# Designing a nanobody against a MazG domain

The target is the NTP pyrophosphohydrolase MazG putative catalytic core domain-containing protein from Eubacteriales.

Target sequence: MDIKAYEDFLQIVDSIAGSEMSFRYEVERERGYQIVKSAINEAKELGGFGERRIALENLLDILSEVGLFLSIEQINIADRAFGIPKNMNEEILIDYYKKNLVKN

Starting nanobody, numbered sequentially along the chain: EVQLVESGGGLVQPGGSLRLSCAASGGISRIRVMGWFRQAPGKEREFVAAIITRSGSTAYADSVKGRFTISADNSKNTAYLQMNSLKPEDTAVYYCAKGMTDGSRDWGQGTLVTVSS

All structures and binding effects described here are computed, and none has been measured.

## Round 1: R32N/S57K

The nanobody's R32, in CDR1, lies against target N41, E42 and E45 and forms a salt bridge with E45. Its S57, in CDR2, has no consistent partner. With asparagine and lysine in their places, predicted binding is weaker, so the starting design remains the template.

No reliable binding pose emerges. Losing a positive charge beside two glutamates is a plausible cause, though the mutations arrive together.

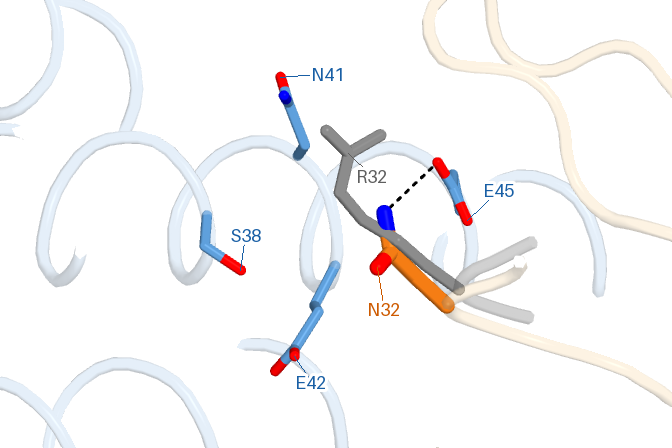
R32N beside target S38, N41, E42 and E45, with the old side chain in gray, the new one in orange and target residues in blue. Throughout, dashed lines are the polar contacts of just the one model drawn; the text counts only contacts that most of the models share.

## Round 2: I52T/S57K

In CDR2, I52 touches target E42, L46 and N58, while S57 makes no lasting contact. This pair outperforms the template in silico, and both mutations carry forward.

The smaller T52 keeps target E42 and L46 but lets go of N58. K57 reaches target I54 and E57 and forms salt bridges with E57 and D61, while the nanobody's V33 gains a backbone hydrogen bond to target E45. Lysine's long, positive side chain seems well suited to this acidic patch, although threonine may contribute too.

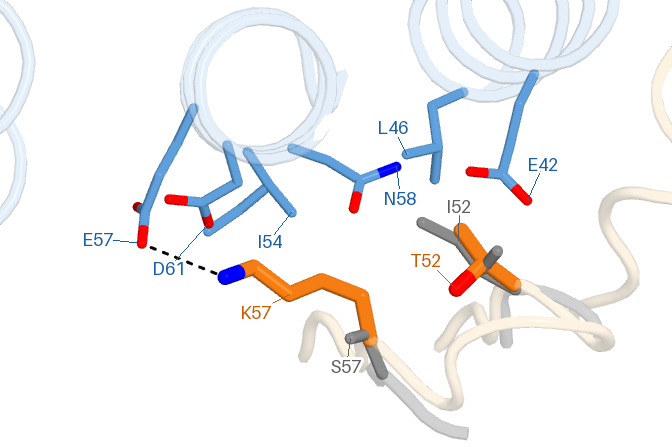
I52T and S57K with target E42, L46, I54, E57, N58 and D61.

## Round 3: M100H

M100, in CDR3, only grazes target K44 and E45. Histidine here is predicted to be helpful and joins the template.

H100 touches those residues just as lightly, so its own contacts don't explain the gain. Over in CDR2, S55 picks up a hydrogen bond to target E42.

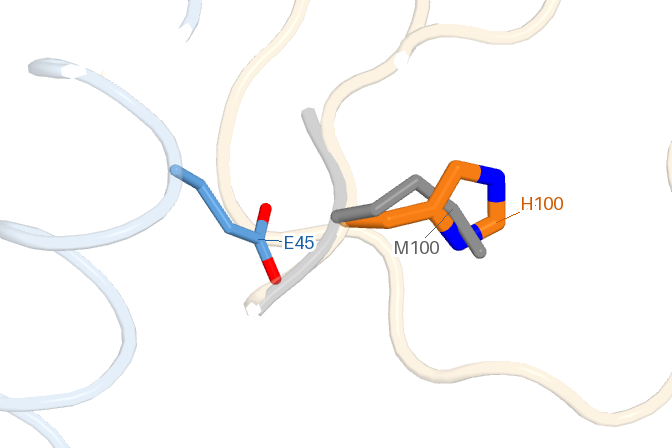
M100H near target E45.

## Round 4: G35W/A50L

G35, in CDR1, brushes target F49, and A50, in CDR2, rests against the same ring. Enlarging both makes predicted binding much weaker, and the template stays.

The variant has no dependable pose. These small residues probably leave a hollow for F49, which either larger side chain could fill.

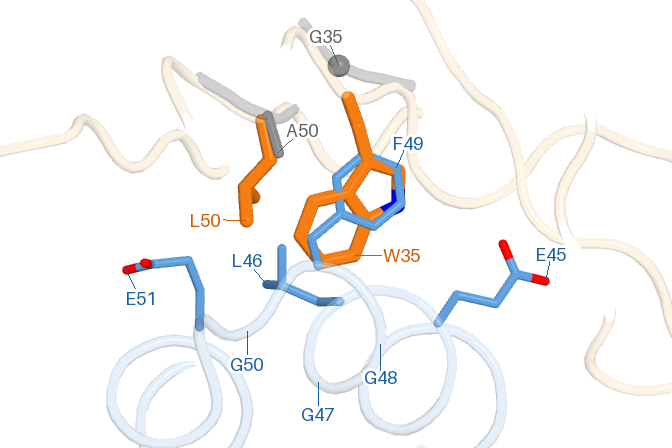
G35W and A50L laid onto the earlier design's pose, near target E45, L46, F49 and E51.

## Round 5: A59P/G99A

A59, in CDR2, contacts target E51 and I54, and G99, in CDR3, skims E45 and F49. The double mutant underperforms badly in silico and is dropped.

P59 keeps alanine's partners, and A99 settles against target E45, G48 and F49. Elsewhere, gains such as a salt bridge from nanobody K98 to target E45 come with losses: K57 leaves target I54, and R105 leaves F49. The contacts don't account for so large a decline, though both mutations restrict the backbone and might strain it.

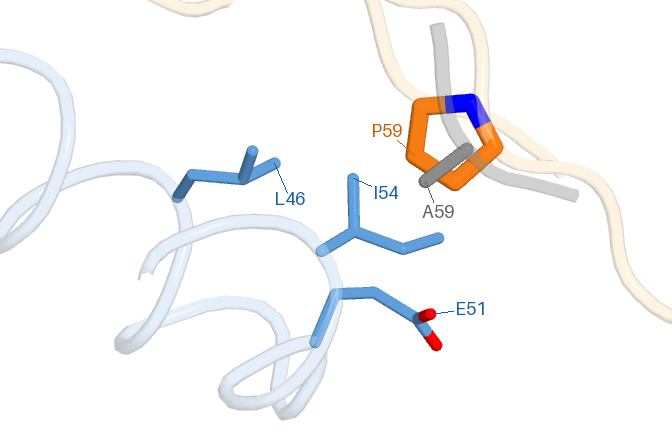
A59P with target L46, E51 and I54.

## Round 6: G35W

This time the glycine that brushes target F49 changes alone. Tryptophan is predicted to be very harmful and is not kept.

W35 presses against target E45, L46 and F49, and the nanobody shifts. R32 gains target I62 but loses N41 and E45, salt bridge included. The bulky ring appears to make its contacts by pushing the rest of the interface out of register.

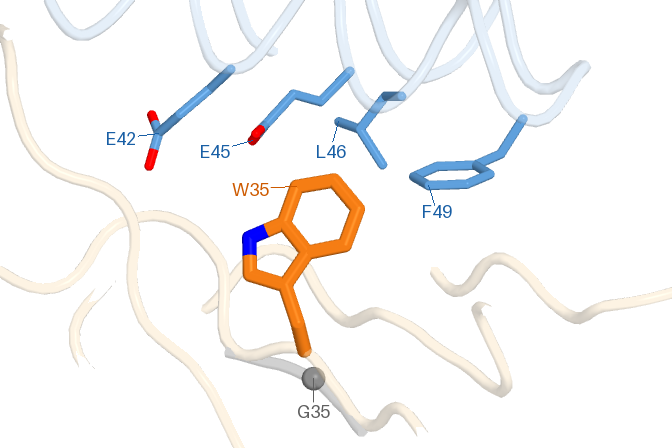
G35W with target E42, E45, L46 and F49, the old binder laid onto the new pose.

## Round 7: K57Y/T101S

In the current template, K57 lies along target I54 and N58 and pairs with E57. T101, in CDR3, sits against target N41, K44 and E45. Predicted binding falls sharply with tyrosine and serine, so neither stays.

There is no trustworthy pose to inspect. Tyrosine cannot form lysine's salt bridge, and serine lacks threonine's methyl group; either loss could matter.

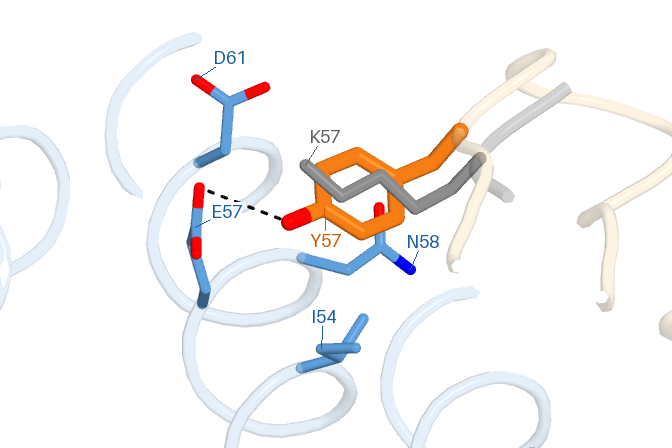
K57Y with target I54, E57, N58 and D61.

## Round 8: T58Y/T101V

T58, in CDR2, makes only glancing contact with target I54, while T101 meets N41, K44 and E45. The variant underperforms in silico, leaving the template unchanged.

Y58 adds no contact despite its size. V101 keeps target N41 and E45 but loses K44, and the nanobody's K57 slips off target I54. Valine has threonine's shape without its hydroxyl, which may suit this polar patch less well, but the tyrosine could also be responsible.

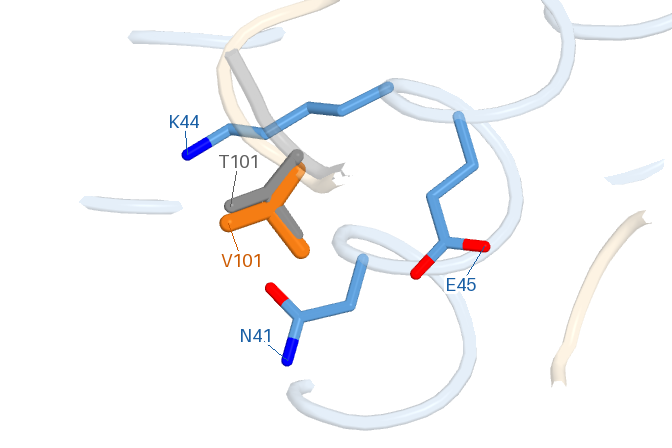
T101V with target N41, K44 and E45.

## Round 9: R32N/T52I

R32 contacts target N41, E42 and E45, with a salt bridge to the last. T52, now touching only target E42, reverts to isoleucine. Together the mutations are predicted to be strongly harmful, and both are discarded.

N32 gives up target N41 and trades the salt bridge for a hydrogen bond to E45. I52 regains target L46 and N58, and at target E42 a salt bridge from nanobody R54 appears as the hydrogen bond from S55 vanishes. Both variants containing R32N lose ground, suggesting that the charge matters, though neither isolates it.

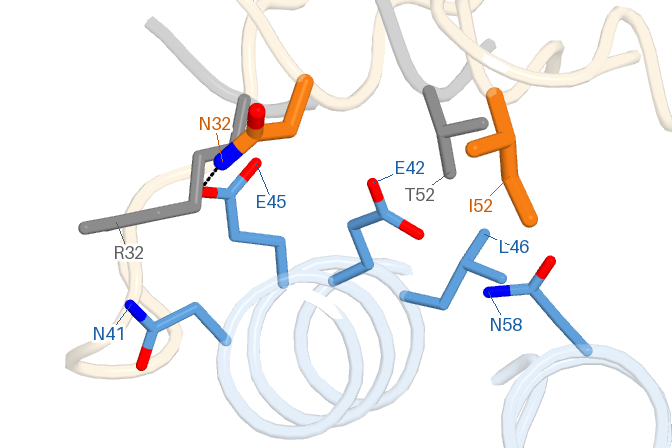
R32N and T52I with target N41, E42, E45, L46 and N58.

## Round 10: M34D/S55D

M34, in CDR1, is in slight contact with target F49, and S55 hydrogen-bonds to E42. With aspartate at both positions, predicted binding is far weaker, and the template holds.

No convincing pose is found. D55 would place a negative charge beside target E42. Residue 34 usually points into a nanobody's core, so a charge there may also unsettle the fold.

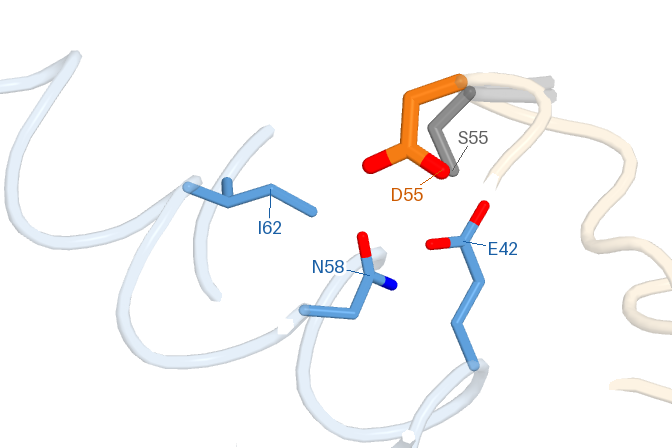
S55D laid onto the earlier design's pose, with target E42, N58 and I62.

## Round 11: G35D/S55I

The mutations replace G35, at the edge of target F49, and S55, the hydrogen-bond partner of target E42. In silico, the result trails the template by a wide margin and is set aside.

The pose is again uncertain. Aspartate would bring both volume and charge next to a hydrophobic ring, while isoleucine has no hydroxyl to offer the glutamate.

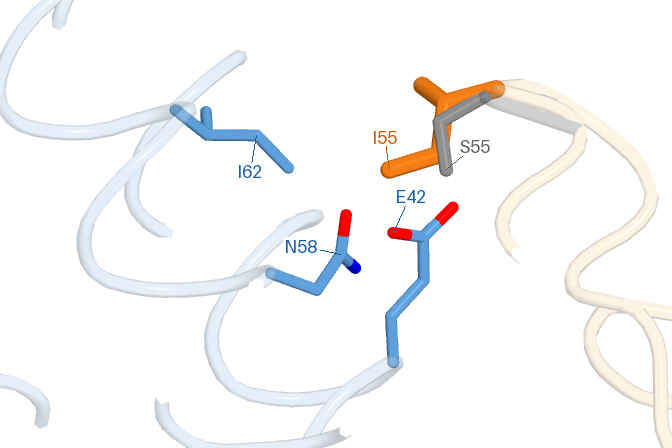
S55I laid onto the earlier design's pose, with target E42, N58 and I62.

## Round 12: G35F/S55A

The same glycine near target F49 becomes phenylalanine, and the serine bonded to target E42 becomes alanine. This combination is predicted to do considerable harm, so the template is retained.

The variant doesn't settle into a credible pose. Aromatic rings often pack well together, but there seems to be no room for one here. Alanine also removes the hydrogen-bonding hydroxyl.

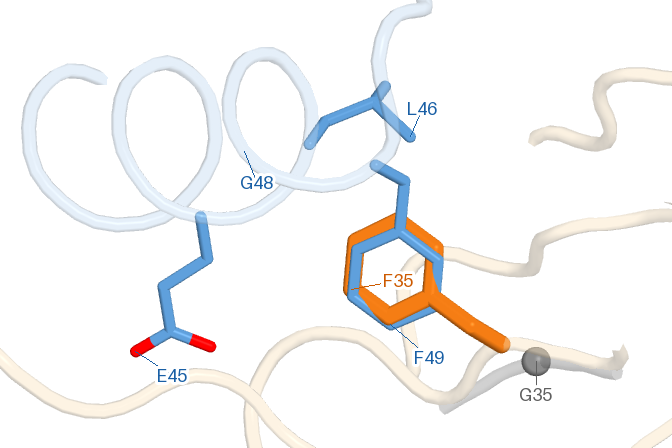
G35F laid onto the earlier design's pose, with target E45, L46, G48 and F49.

## Round 13: T101S/G103D

In CDR3, T101 rests on target N41, K44 and E45, and G103 just reaches G48. Predicted binding drops steeply, and neither mutation is adopted.

No pose can be assigned with confidence. This is the second large loss involving T101S, hinting that threonine's methyl group is useful. Aspartate could equally disturb a loop that relies on glycine's flexibility.

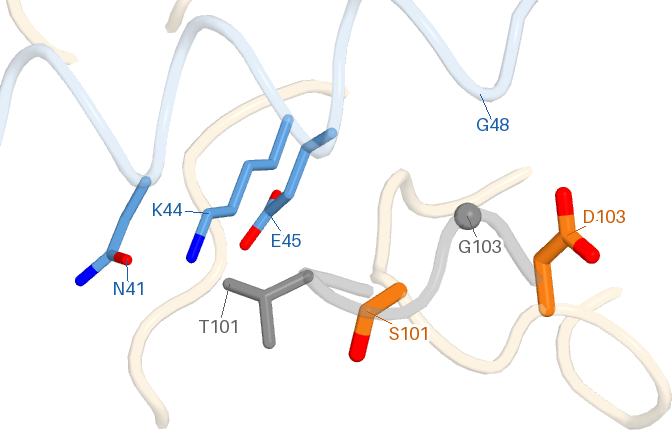
T101S and G103D laid onto the earlier design's pose, with target N41, K44, E45 and G48.

## Round 14: R54G/R105L

R54, in CDR2, now only skims target S38 and E42. R105, in CDR3, touches target F49 and hydrogen-bonds to the backbone of G48. Replacing both arginines makes predicted binding stronger, and this variant becomes the template.

G54 and S55 each gain a backbone hydrogen bond to target E42, and T52 regains target L46. L105 loses the bond to G48 but stays against F49. Glycine may let the loop fit more closely around the glutamate, and leucine is a natural neighbor for an aromatic ring. Their separate contributions are unknown.

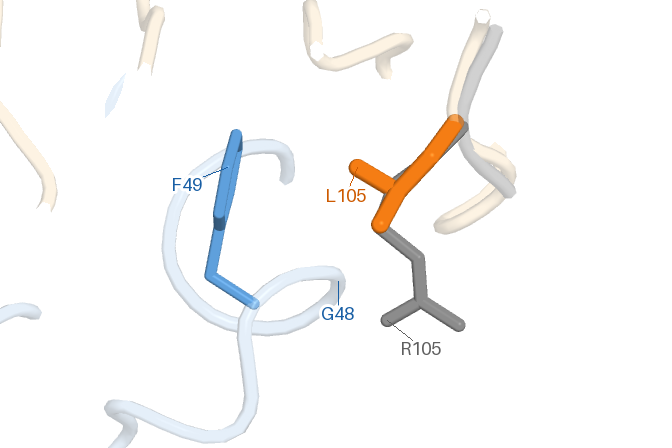
R105L with target G48 and F49.

## Round 15: R30Y/S55T

R30, in CDR1, lightly touches target E45. S55 hydrogen-bonds to target E42 and N58, with its backbone also engaging E42. The pair underperforms in silico and is left behind.

Y30 finds no stable partner. T55 keeps a hydrogen bond to target E42 but not to N58, and the backbone bonds from positions 54 and 55 disappear. The extra methyl may crowd a loop that favors a compact hydroxyl, although removing R30's charge could also contribute.

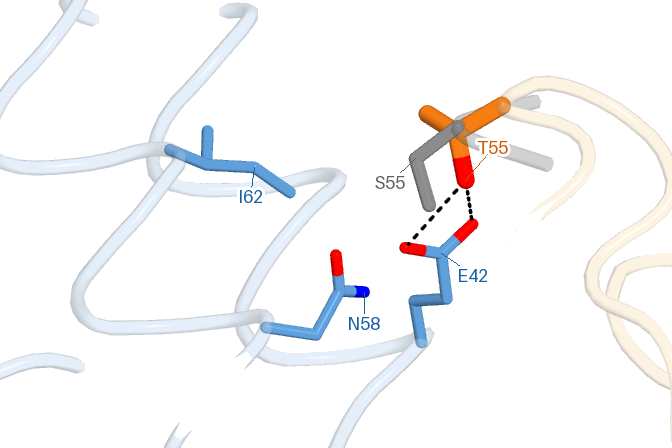
S55T with target E42, N58 and I62.

## Round 16: G35Y/T101E

G35 borders target F49, and T101 lies against N41, K44 and E45. Tyrosine and glutamate are predicted to be highly detrimental, so the template stands.

The variant lacks a reliable pose. Tyrosine probably crowds F49, as the other replacements for G35 seem to, and E101 could be repelled by target E45 despite the nearby K44.

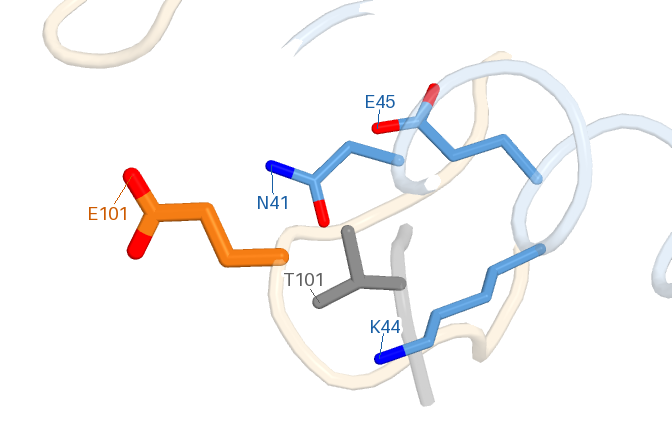
T101E laid onto the earlier design's pose, with target N41, K44 and E45.

## The final design

The best design comes from round 14 and carries I52T/R54G/S57K/M100H/R105L. It far outperforms the starting nanobody in silico, and its predicted interface is of moderate confidence.

Final sequence: EVQLVESGGGLVQPGGSLRLSCAASGGISRIRVMGWFRQAPGKEREFVAAITTGSGKTAYADSVKGRFTISADNSKNTAYLQMNSLKPEDTAVYYCAKGHTDGSLDWGQGTLVTVSS

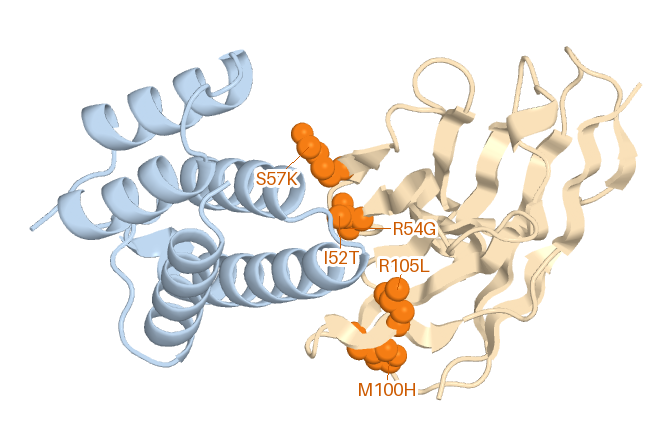
The whole final complex, with the target in pale blue, the nanobody in pale orange and side chains that differ from the start as orange spheres.

## What this target wants from a binder

The predictions favor a hydrophobic pocket for target F49, lined by nanobody V33, F37, F47, A50, A97 and L105, with glycine at 35 leaving room for the ring. Nearby, the nanobody's small A59 meets target E51 and I54.

On the surrounding acidic helices, they favor well-placed positive charges: nanobody R32 for target E45, and K57 for target E57. Target E42 is served by a compact CDR2 loop of T52, G54 and S55, offering backbone and hydroxyl hydrogen bonds. Against target N41, K44 and E45, the nanobody's small, branched, polar T101 is preferred. H100 also helps in the predictions, for reasons that remain unclear.

The clearest thing to avoid is bulk at nanobody position 35. Removing the charge at 32 or 57, replacing S55 or T101, and adding acidic residues also accompany weaker predicted binding, although that evidence comes from paired mutations.